# Antibody mutations at a helix and its neighbouring loops on an HNH endonuclease

An arginine on a helix of the target, an HNH endonuclease, met both variable domains of a designed antibody, combining hydrogen bonds with close packing. Around it lay nonpolar helical side chains and a largely polar loop bearing a phenylalanine.

Target: MRTKNAKAITKAESAYLGWVKSQPCGVCGQAGPSDAHHIEQGKHFLCIPLCKDCHQGSFNGLHGQARIWSVLKKTELSVLNDTIGAYSR

Starting design: VH: QITLKESGPTLVKPTQTLTLTCTVSGFSHPFYMDNWIRQPPGKALEWLGVIDSSGNTKYNAAFMSRLTITKDNSKNQVVLTMNNMDPVDTATYYCARGEMESPLTLKMYWGQGTLVTVSS VL: DIQMTQSPSSLSASVGDRVTITCKASQDVYPFLAWYQQKPGKAPKLLIYDATSRETGVPDRFSGSGYGTDFTFTISSLQPEDIATYFCQQNFKTPLTFGQGTKLEIK

Backbone model:
Amino acid sequence: MRTKNAKAITKAESAYLGWVKSQPCGVCGQAGPSDAHHIEQGKHFLCIPLCKDCHQGSFNGLHGQARIWSVLKKTELSVLNDTIGAYSR
Amino acid sequence: QITLKESGPTLVKPTQTLTLTCTVSGFSHPFYMDNWIRQPPGKALEWLGVIDSSGNTKYNAAFMSRLTITKDNSKNQVVLTMNNMDPVDTATYYCARGEMESPLTLKMYWGQGTLVTVSS
Amino acid sequence: DIQMTQSPSSLSASVGDRVTITCKASQDVYPFLAWYQQKPGKAPKLLIYDATSRETGVPDRFSGSGYGTDFTFTISSLQPEDIATYFCQQNFKTPLTFGQGTKLEIK
Repeated sequence: MRTKNAKAITKAESAYLGWVKSQPCGVCGQAGPSDAHHIEQGKHFLCIPLCKDCHQGSFNGLHGQARIWSVLKKTELSVLNDTIGAYSR
Repeated sequence: QITLKESGPTLVKPTQTLTLTCTVSGFSHPFYMDNWIRQPPGKALEWLGVIDSSGNTKYNAAFMSRLTITKDNSKNQVVLTMNNMDPVDTATYYCARGEMESPLTLKMYWGQGTLVTVSS
Repeated sequence: DIQMTQSPSSLSASVGDRVTITCKASQDVYPFLAWYQQKPGKAPKLLIYDATSRETGVPDRFSGSGYGTDFTFTISSLQPEDIATYFCQQNFKTPLTFGQGTKLEIK
């Protein structure tokens, strides 16, 4: 629960999150919609698009064995860099 | 290396429920998935479903209304329950564990299989 | 679901021949593809994992190649003991799916 006038999500942050959810998975490229995975809770620009398998799949998922992340040599930060690059085009 | 062995009835009557148990021996990687796969005589393998090391399940859509996979970690057992058996369900049933041999390598370890015949 | 299309469905060849079997995935499975040999009444035996890697104890006449959607399995010089059904299997996503198999016979 937010306290007092806790920071609302800005229009810019909301636009970014909405755009992220419409994007292909930043790891495997699977067509959207994607999960908007926050790298750090509450930091709405630190958000990347992941399909459910690359996010939470038992073999491929970031929270599982991260297999495809390793094969493609991707990290949360490398995917964030790519995501920001795509958004800025 | 792990070994898997399927056990249960070899003959089931139509409409009855099949229960098969897979007993897994040996130490394996903490992240794995246990699959049930069947092969009708002379036909291709059919994946039925999976339960992973965290207890999450996924089933083949063609069977999901009649299929349950559970596990008992204290006994290293994975159990297939399949309701309303029909003669077309006659097949060799395999359990198979997929586990990560290394960060990138997944290998499947298969049981020897058990033939289940569904007939009157 | 990822469909695996294998060809040919059957193959007749002579001892010493090069045998090639192909497998096509309906979507990208990266290198997450295995090749199995299955003889009648027995469980599948793993030959190739991660598309190209030979399992321990598998003769070097067996090989695999490919990445993504198009995969090839080769027996460089067919031996009499290689009579079996061969199939591919993707292990990228559940449901795990299998090629329909290639029945290999000796002329």

All structures and binding outcomes were computed rather than measured, and may be mistaken. Each step was compared with the baseline, the best design up to that point. Antibody residues are marked VH or VL, and all others belong to the target. Numbering runs sequentially along each chain, without an antibody scheme.

## Step 1: Threonine in place of VL Asn91

VL Asn91 hydrogen-bonded to that arginine, Arg67, through both backbone and side chain. With threonine there, computed binding stayed about level, and the baseline was retained. The backbone bond survived and VH Leu106 gained contact with Arg67, suggesting that the side-chain bond was dispensable.

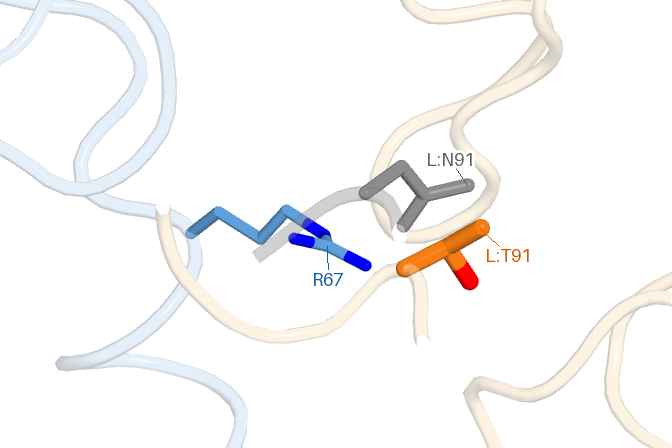
Threonine in place of VL Asn91 near Arg67, with the old side chain gray, the new one orange and target residues blue. Only one of the repeated predictions is pictured each time, with dashes for its possible hydrogen bonds; the text goes by what most predictions agree on, which may be fewer bonds.

## Step 2: Tyrosine in place of VH Met100, aspartate in place of VH Leu106

VH Met100 lay against Gln65 and Arg67, and VH Leu106 against Phe59. Together the mutations were predicted to weaken binding greatly, and were dropped. No reliable pose emerged. Crowding by tyrosine or a charge beside Phe59 could have been responsible.

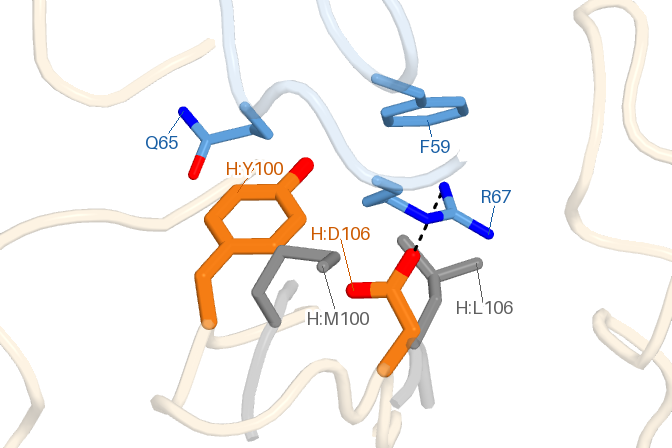
Tyrosine in place of VH Met100 and aspartate in place of VH Leu106, with Phe59, Gln65 and Arg67.

## Step 3: Asparagine in place of VL Tyr30, aspartate in place of VL Phe92

VL Tyr30 touched Leu72, while VL Phe92 covered Ile68 and bonded to Asn60 through its backbone. Computed binding fell steeply, so the baseline stood. The variant could not be placed with confidence. Small polar groups probably suited this nonpolar helix face poorly, though neither mutation was tested alone.

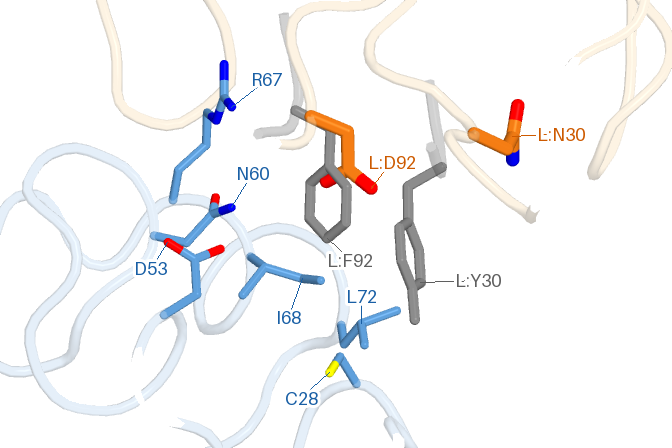
Asparagine in place of VL Tyr30 and aspartate in place of VL Phe92, overlaid on the baseline pose near Asn60, Ile68 and Leu72.

## Step 4: Arginine in place of VL Asn91

This mutation removed the amide that bonded to Arg67. Predicted binding hardly moved, and asparagine stayed. The backbone bond persisted, and VH Asp52 gained a hydrogen bond to Ser58. Tolerance of a like charge near Arg67 suggested that this position worked mainly through its backbone.

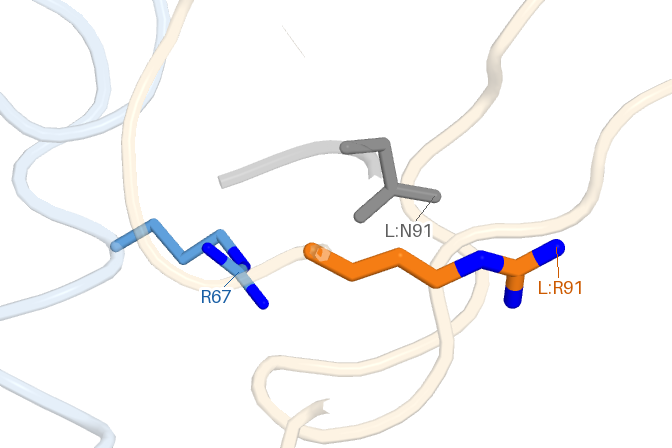
Arginine in place of VL Asn91, beside Arg67.

## Step 5: Isoleucine in place of VL Phe92

The ring of VL Phe92 rested on Ile68, with its backbone bonded to Asn60. Isoleucine left computed binding much the same and was not adopted. It kept both interactions, so an aliphatic group apparently sufficed. VL Lys93 lost contact with Asp53, while VH Asp52 bonded to Ser58 and VH Leu106 reached Arg67.

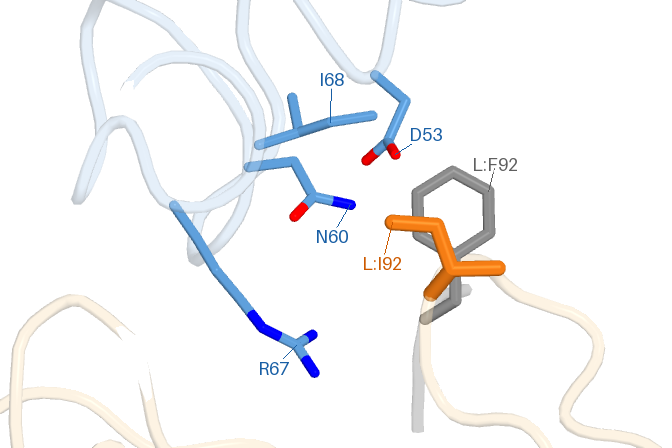
Isoleucine in place of VL Phe92, with Asp53, Asn60, Arg67 and Ile68.

## Step 6: Threonine in place of VL Phe32

VL Phe32 spanned Arg67 and Val71. The mutation made little difference to predicted binding, and phenylalanine remained. Threonine touched only Val71, but new contacts may have compensated: VH Leu106 with Arg67, VL Pro31 with Val71, and a hydrogen bond from VH Asp52 to Ser58.

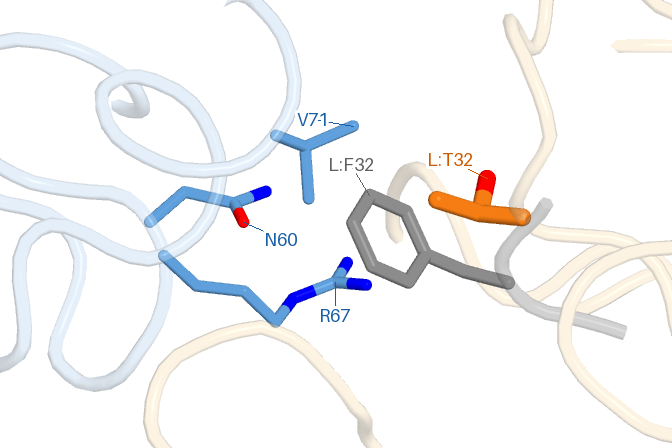
Threonine in place of VL Phe32, near Asn60, Arg67 and Val71.

## Step 7: Phenylalanine in place of VH Tyr32

VH Tyr32 only grazed Phe59. Computed binding was essentially unchanged, as was the baseline. The new ring brushed Ser58 and Phe59, and VH Asp52 again bonded to Ser58. At so marginal a contact, the hydroxyl probably contributed little.

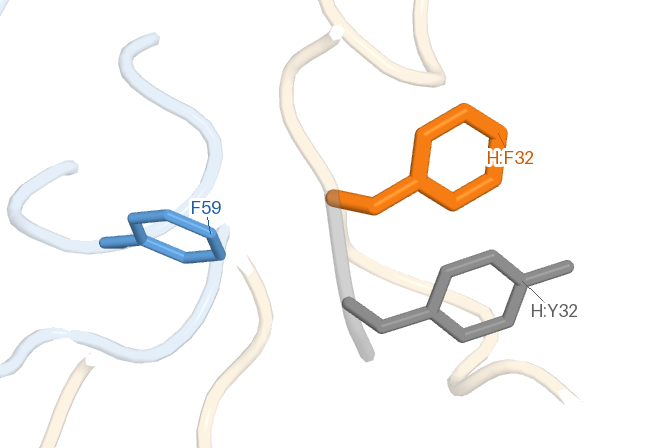
Phenylalanine in place of VH Tyr32, beside Phe59.

## Step 8: Leucine in place of VH Met100

VH Met100 leaned on Gln65 and Arg67. Leucine was predicted to bind about equally well and was not carried forward. It kept Gln65 and traded Arg67 for Phe59, while the bond from VH Asp52 to Ser58 reappeared. Nonpolar side chains of this size seemed interchangeable here.

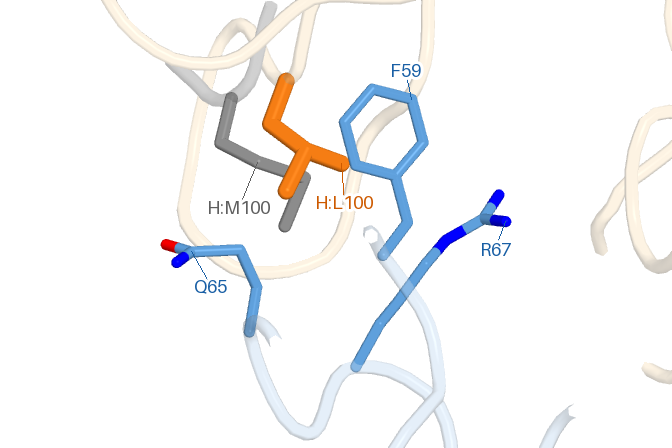
Leucine in place of VH Met100, with Phe59, Gln65 and Arg67.

## Step 9: Glutamate in place of VH Asp52

In the baseline, VH Asp52 touched Ser58 without a hydrogen bond. Computed binding went up with glutamate, making this the new baseline. The longer side chain bonded to Ser58, while VH Leu106 met Arg67 and VL Pro31 met Val71. Extra reach may have helped, but these contacts had appeared before without benefit and did not fully explain the gain.

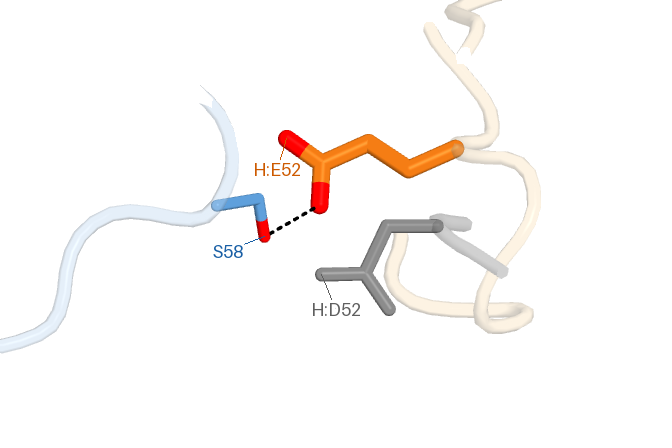
Glutamate in place of VH Asp52, beside Ser58.

## Step 10: Isoleucine in place of VL Asn91, tyrosine in place of VL Phe92

VL Asn91 bonded to Arg67, while VL Phe92 lay against Asn60 and Ile68, its backbone bonded to Asn60. The pair was predicted to strengthen binding and entered the baseline. VL Ile91 retained only the backbone bond. VL Tyr92 preserved the earlier contacts and added a backbone bond to Arg67, and VH Glu52 reached Phe59. Better seating of the loop around Arg67 was a plausible cause, although neither mutation could be credited alone.

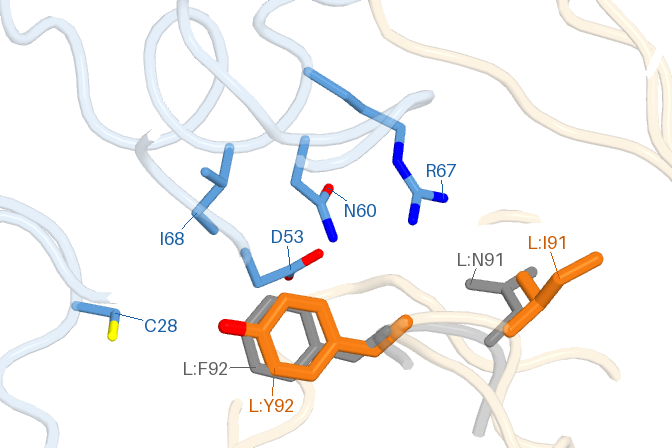
Isoleucine in place of VL Asn91 and tyrosine in place of VL Phe92, near Asn60, Arg67 and Ile68.

## Step 11: Serine in place of VH Glu52

VH Glu52 bonded to Ser58 and touched Phe59. With serine, computed binding went down, so glutamate was kept. Serine made no lasting target contact, probably because it was too short to reach the loop.

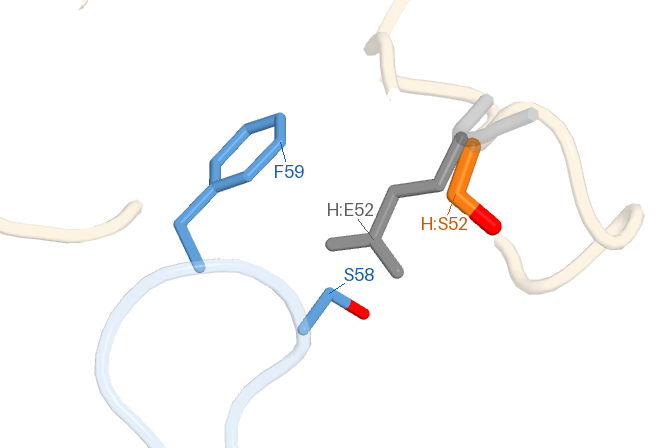
Serine in place of VH Glu52, with Ser58 and Phe59.

## Step 12: Glutamate in place of VL Phe32

By now VL Phe32 contacted Arg67, Ile68 and Val71. Glutamate was predicted to weaken binding severely and was discarded. The complex had no dependable pose. Since threonine had been tolerated on an earlier baseline, the likelier problem was burying a charge against nonpolar residues, even with Arg67 nearby.

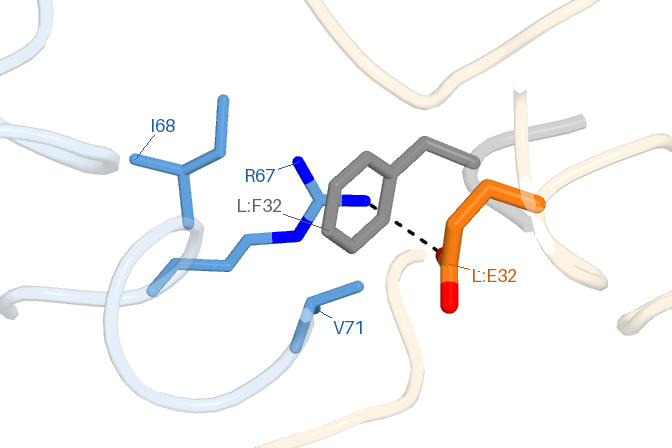
Glutamate in place of VL Phe32, with Arg67, Ile68 and Val71.

## Step 13: Isoleucine in place of VH Leu104

VH Leu104 sat against Ser70 and Val71. Computed binding rose with its isomer, which joined the baseline. The contact partners were unchanged and offered no explanation, though branching nearer the backbone may have fitted the helix more closely.

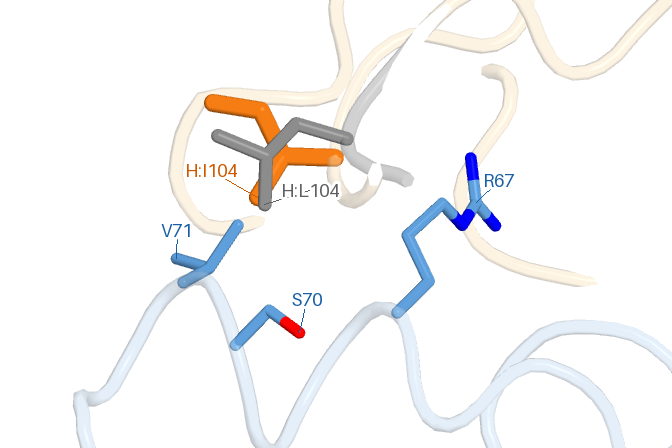
Isoleucine in place of VH Leu104, near Arg67, Ser70 and Val71.

## Step 14: Aspartate in place of VH Glu52

This reversal shortened the side chain that engaged Ser58 and Phe59. Predicted binding held roughly steady, and glutamate stayed. Aspartate lost Phe59 but kept the hydrogen bond to Ser58, which serine had lacked. The earlier advantage of glutamate thus seemed to depend on the surrounding sequence.

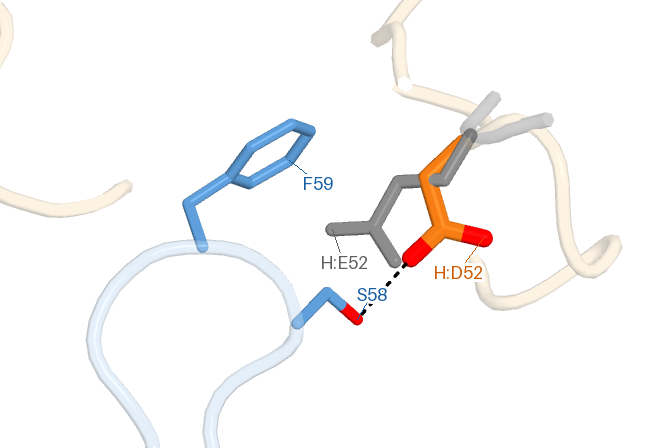
Aspartate in place of VH Glu52, with Ser58 and Phe59.

## Step 15: Tyrosine in place of VL Phe32, phenylalanine in place of VL Tyr92

VL Phe32 touched Arg67, Ile68 and Val71. VL Tyr92 rested on Asn60 and Ile68, with backbone bonds to Asn60 and Arg67. Computed binding dropped sharply, and neither mutation was kept. VL Phe92 preserved its predecessor's contacts, whereas VL Tyr32 lost Ile68. The added hydroxyl may have displaced that ring, but the mutations were not separated, and so small a contact change hardly explained the loss.

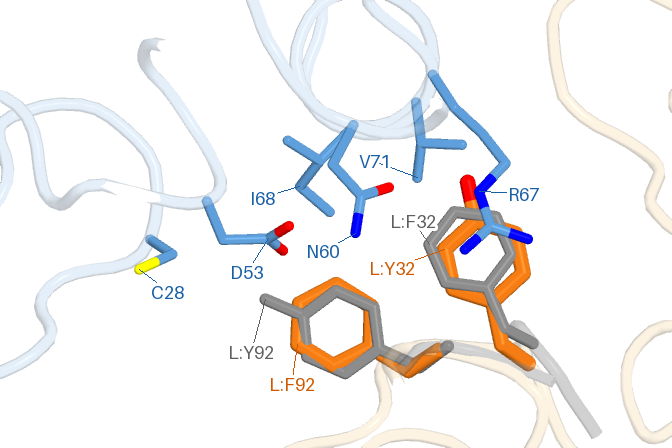
Tyrosine in place of VL Phe32 and phenylalanine in place of VL Tyr92, near Asn60, Arg67, Ile68 and Val71.

## Step 16: Leucine in place of VL Pro31, glutamine in place of VL Tyr92

VL Pro31 touched Val71, and VL Tyr92 covered Asn60 and Ile68. This combination was predicted to weaken binding, leaving the baseline intact. Leucine found no stable contact. Glutamine kept the backbone bonds and added a side-chain bond to Asn60 but gave up the ring's packing, and VL Lys93 lost Asp53. The lost packing, taken together, probably outweighed the new bond.

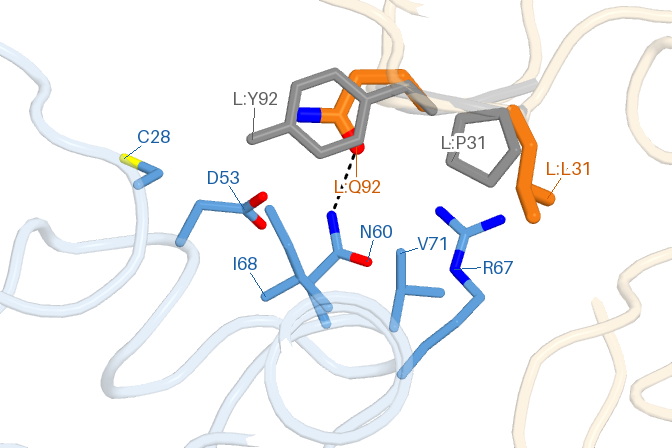
Leucine in place of VL Pro31 and glutamine in place of VL Tyr92, near Asp53, Asn60, Ile68 and Val71.

## The resulting design and its site

The best design came from step 13. It carried VH Glu52, VH Ile104, VL Ile91 and VL Tyr92, had a confidently modelled interface, and was predicted to bind far better than the starting design.

Final design: VH: QITLKESGPTLVKPTQTLTLTCTVSGFSHPFYMDNWIRQPPGKALEWLGVIESSGNTKYNAAFMSRLTITKDNSKNQVVLTMNNMDPVDTATYYCARGEMESPITLKMYWGQGTLVTVSS VL: DIQMTQSPSSLSASVGDRVTITCKASQDVYPFLAWYQQKPGKAPKLLIYDATSRETGVPDRFSGSGYGTDFTFTISSLQPEDIATYFCQQIYKTPLTFGQGTKLEIK

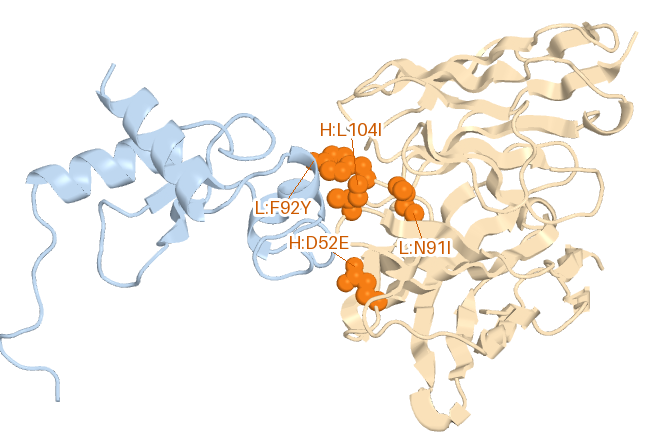
The final complex, with the target pale blue, the antibody pale orange and side chains that differ from the start as orange spheres.

The predictions favored nonpolar cover along the helix from Arg67 to Leu72, supplied by VL Tyr30, VL Pro31, VL Phe32, VL Tyr92 and the β-branched VH Ile104. Hydrogen bonds to Arg67 and Asn60 came from the backbone at VL positions 91 and 92. The former accepted varied side chains, while the latter fared best in designs with a bulky group against Ile68.

On the adjoining loop, the favored designs surrounded Phe59 with VH Met33, VH Leu106 and methionine or leucine at VH position 100, and set VH Phe31 against Gln65. At VH position 52 they had an acidic side chain long enough to reach Ser58.

The predictions argued against serine at VH position 52 and a negative charge at VL position 32. Less certainly, because the evidence came from paired mutations, they also discouraged polar replacements at the other nonpolar contacts and tyrosine at VL position 32 or VH position 100.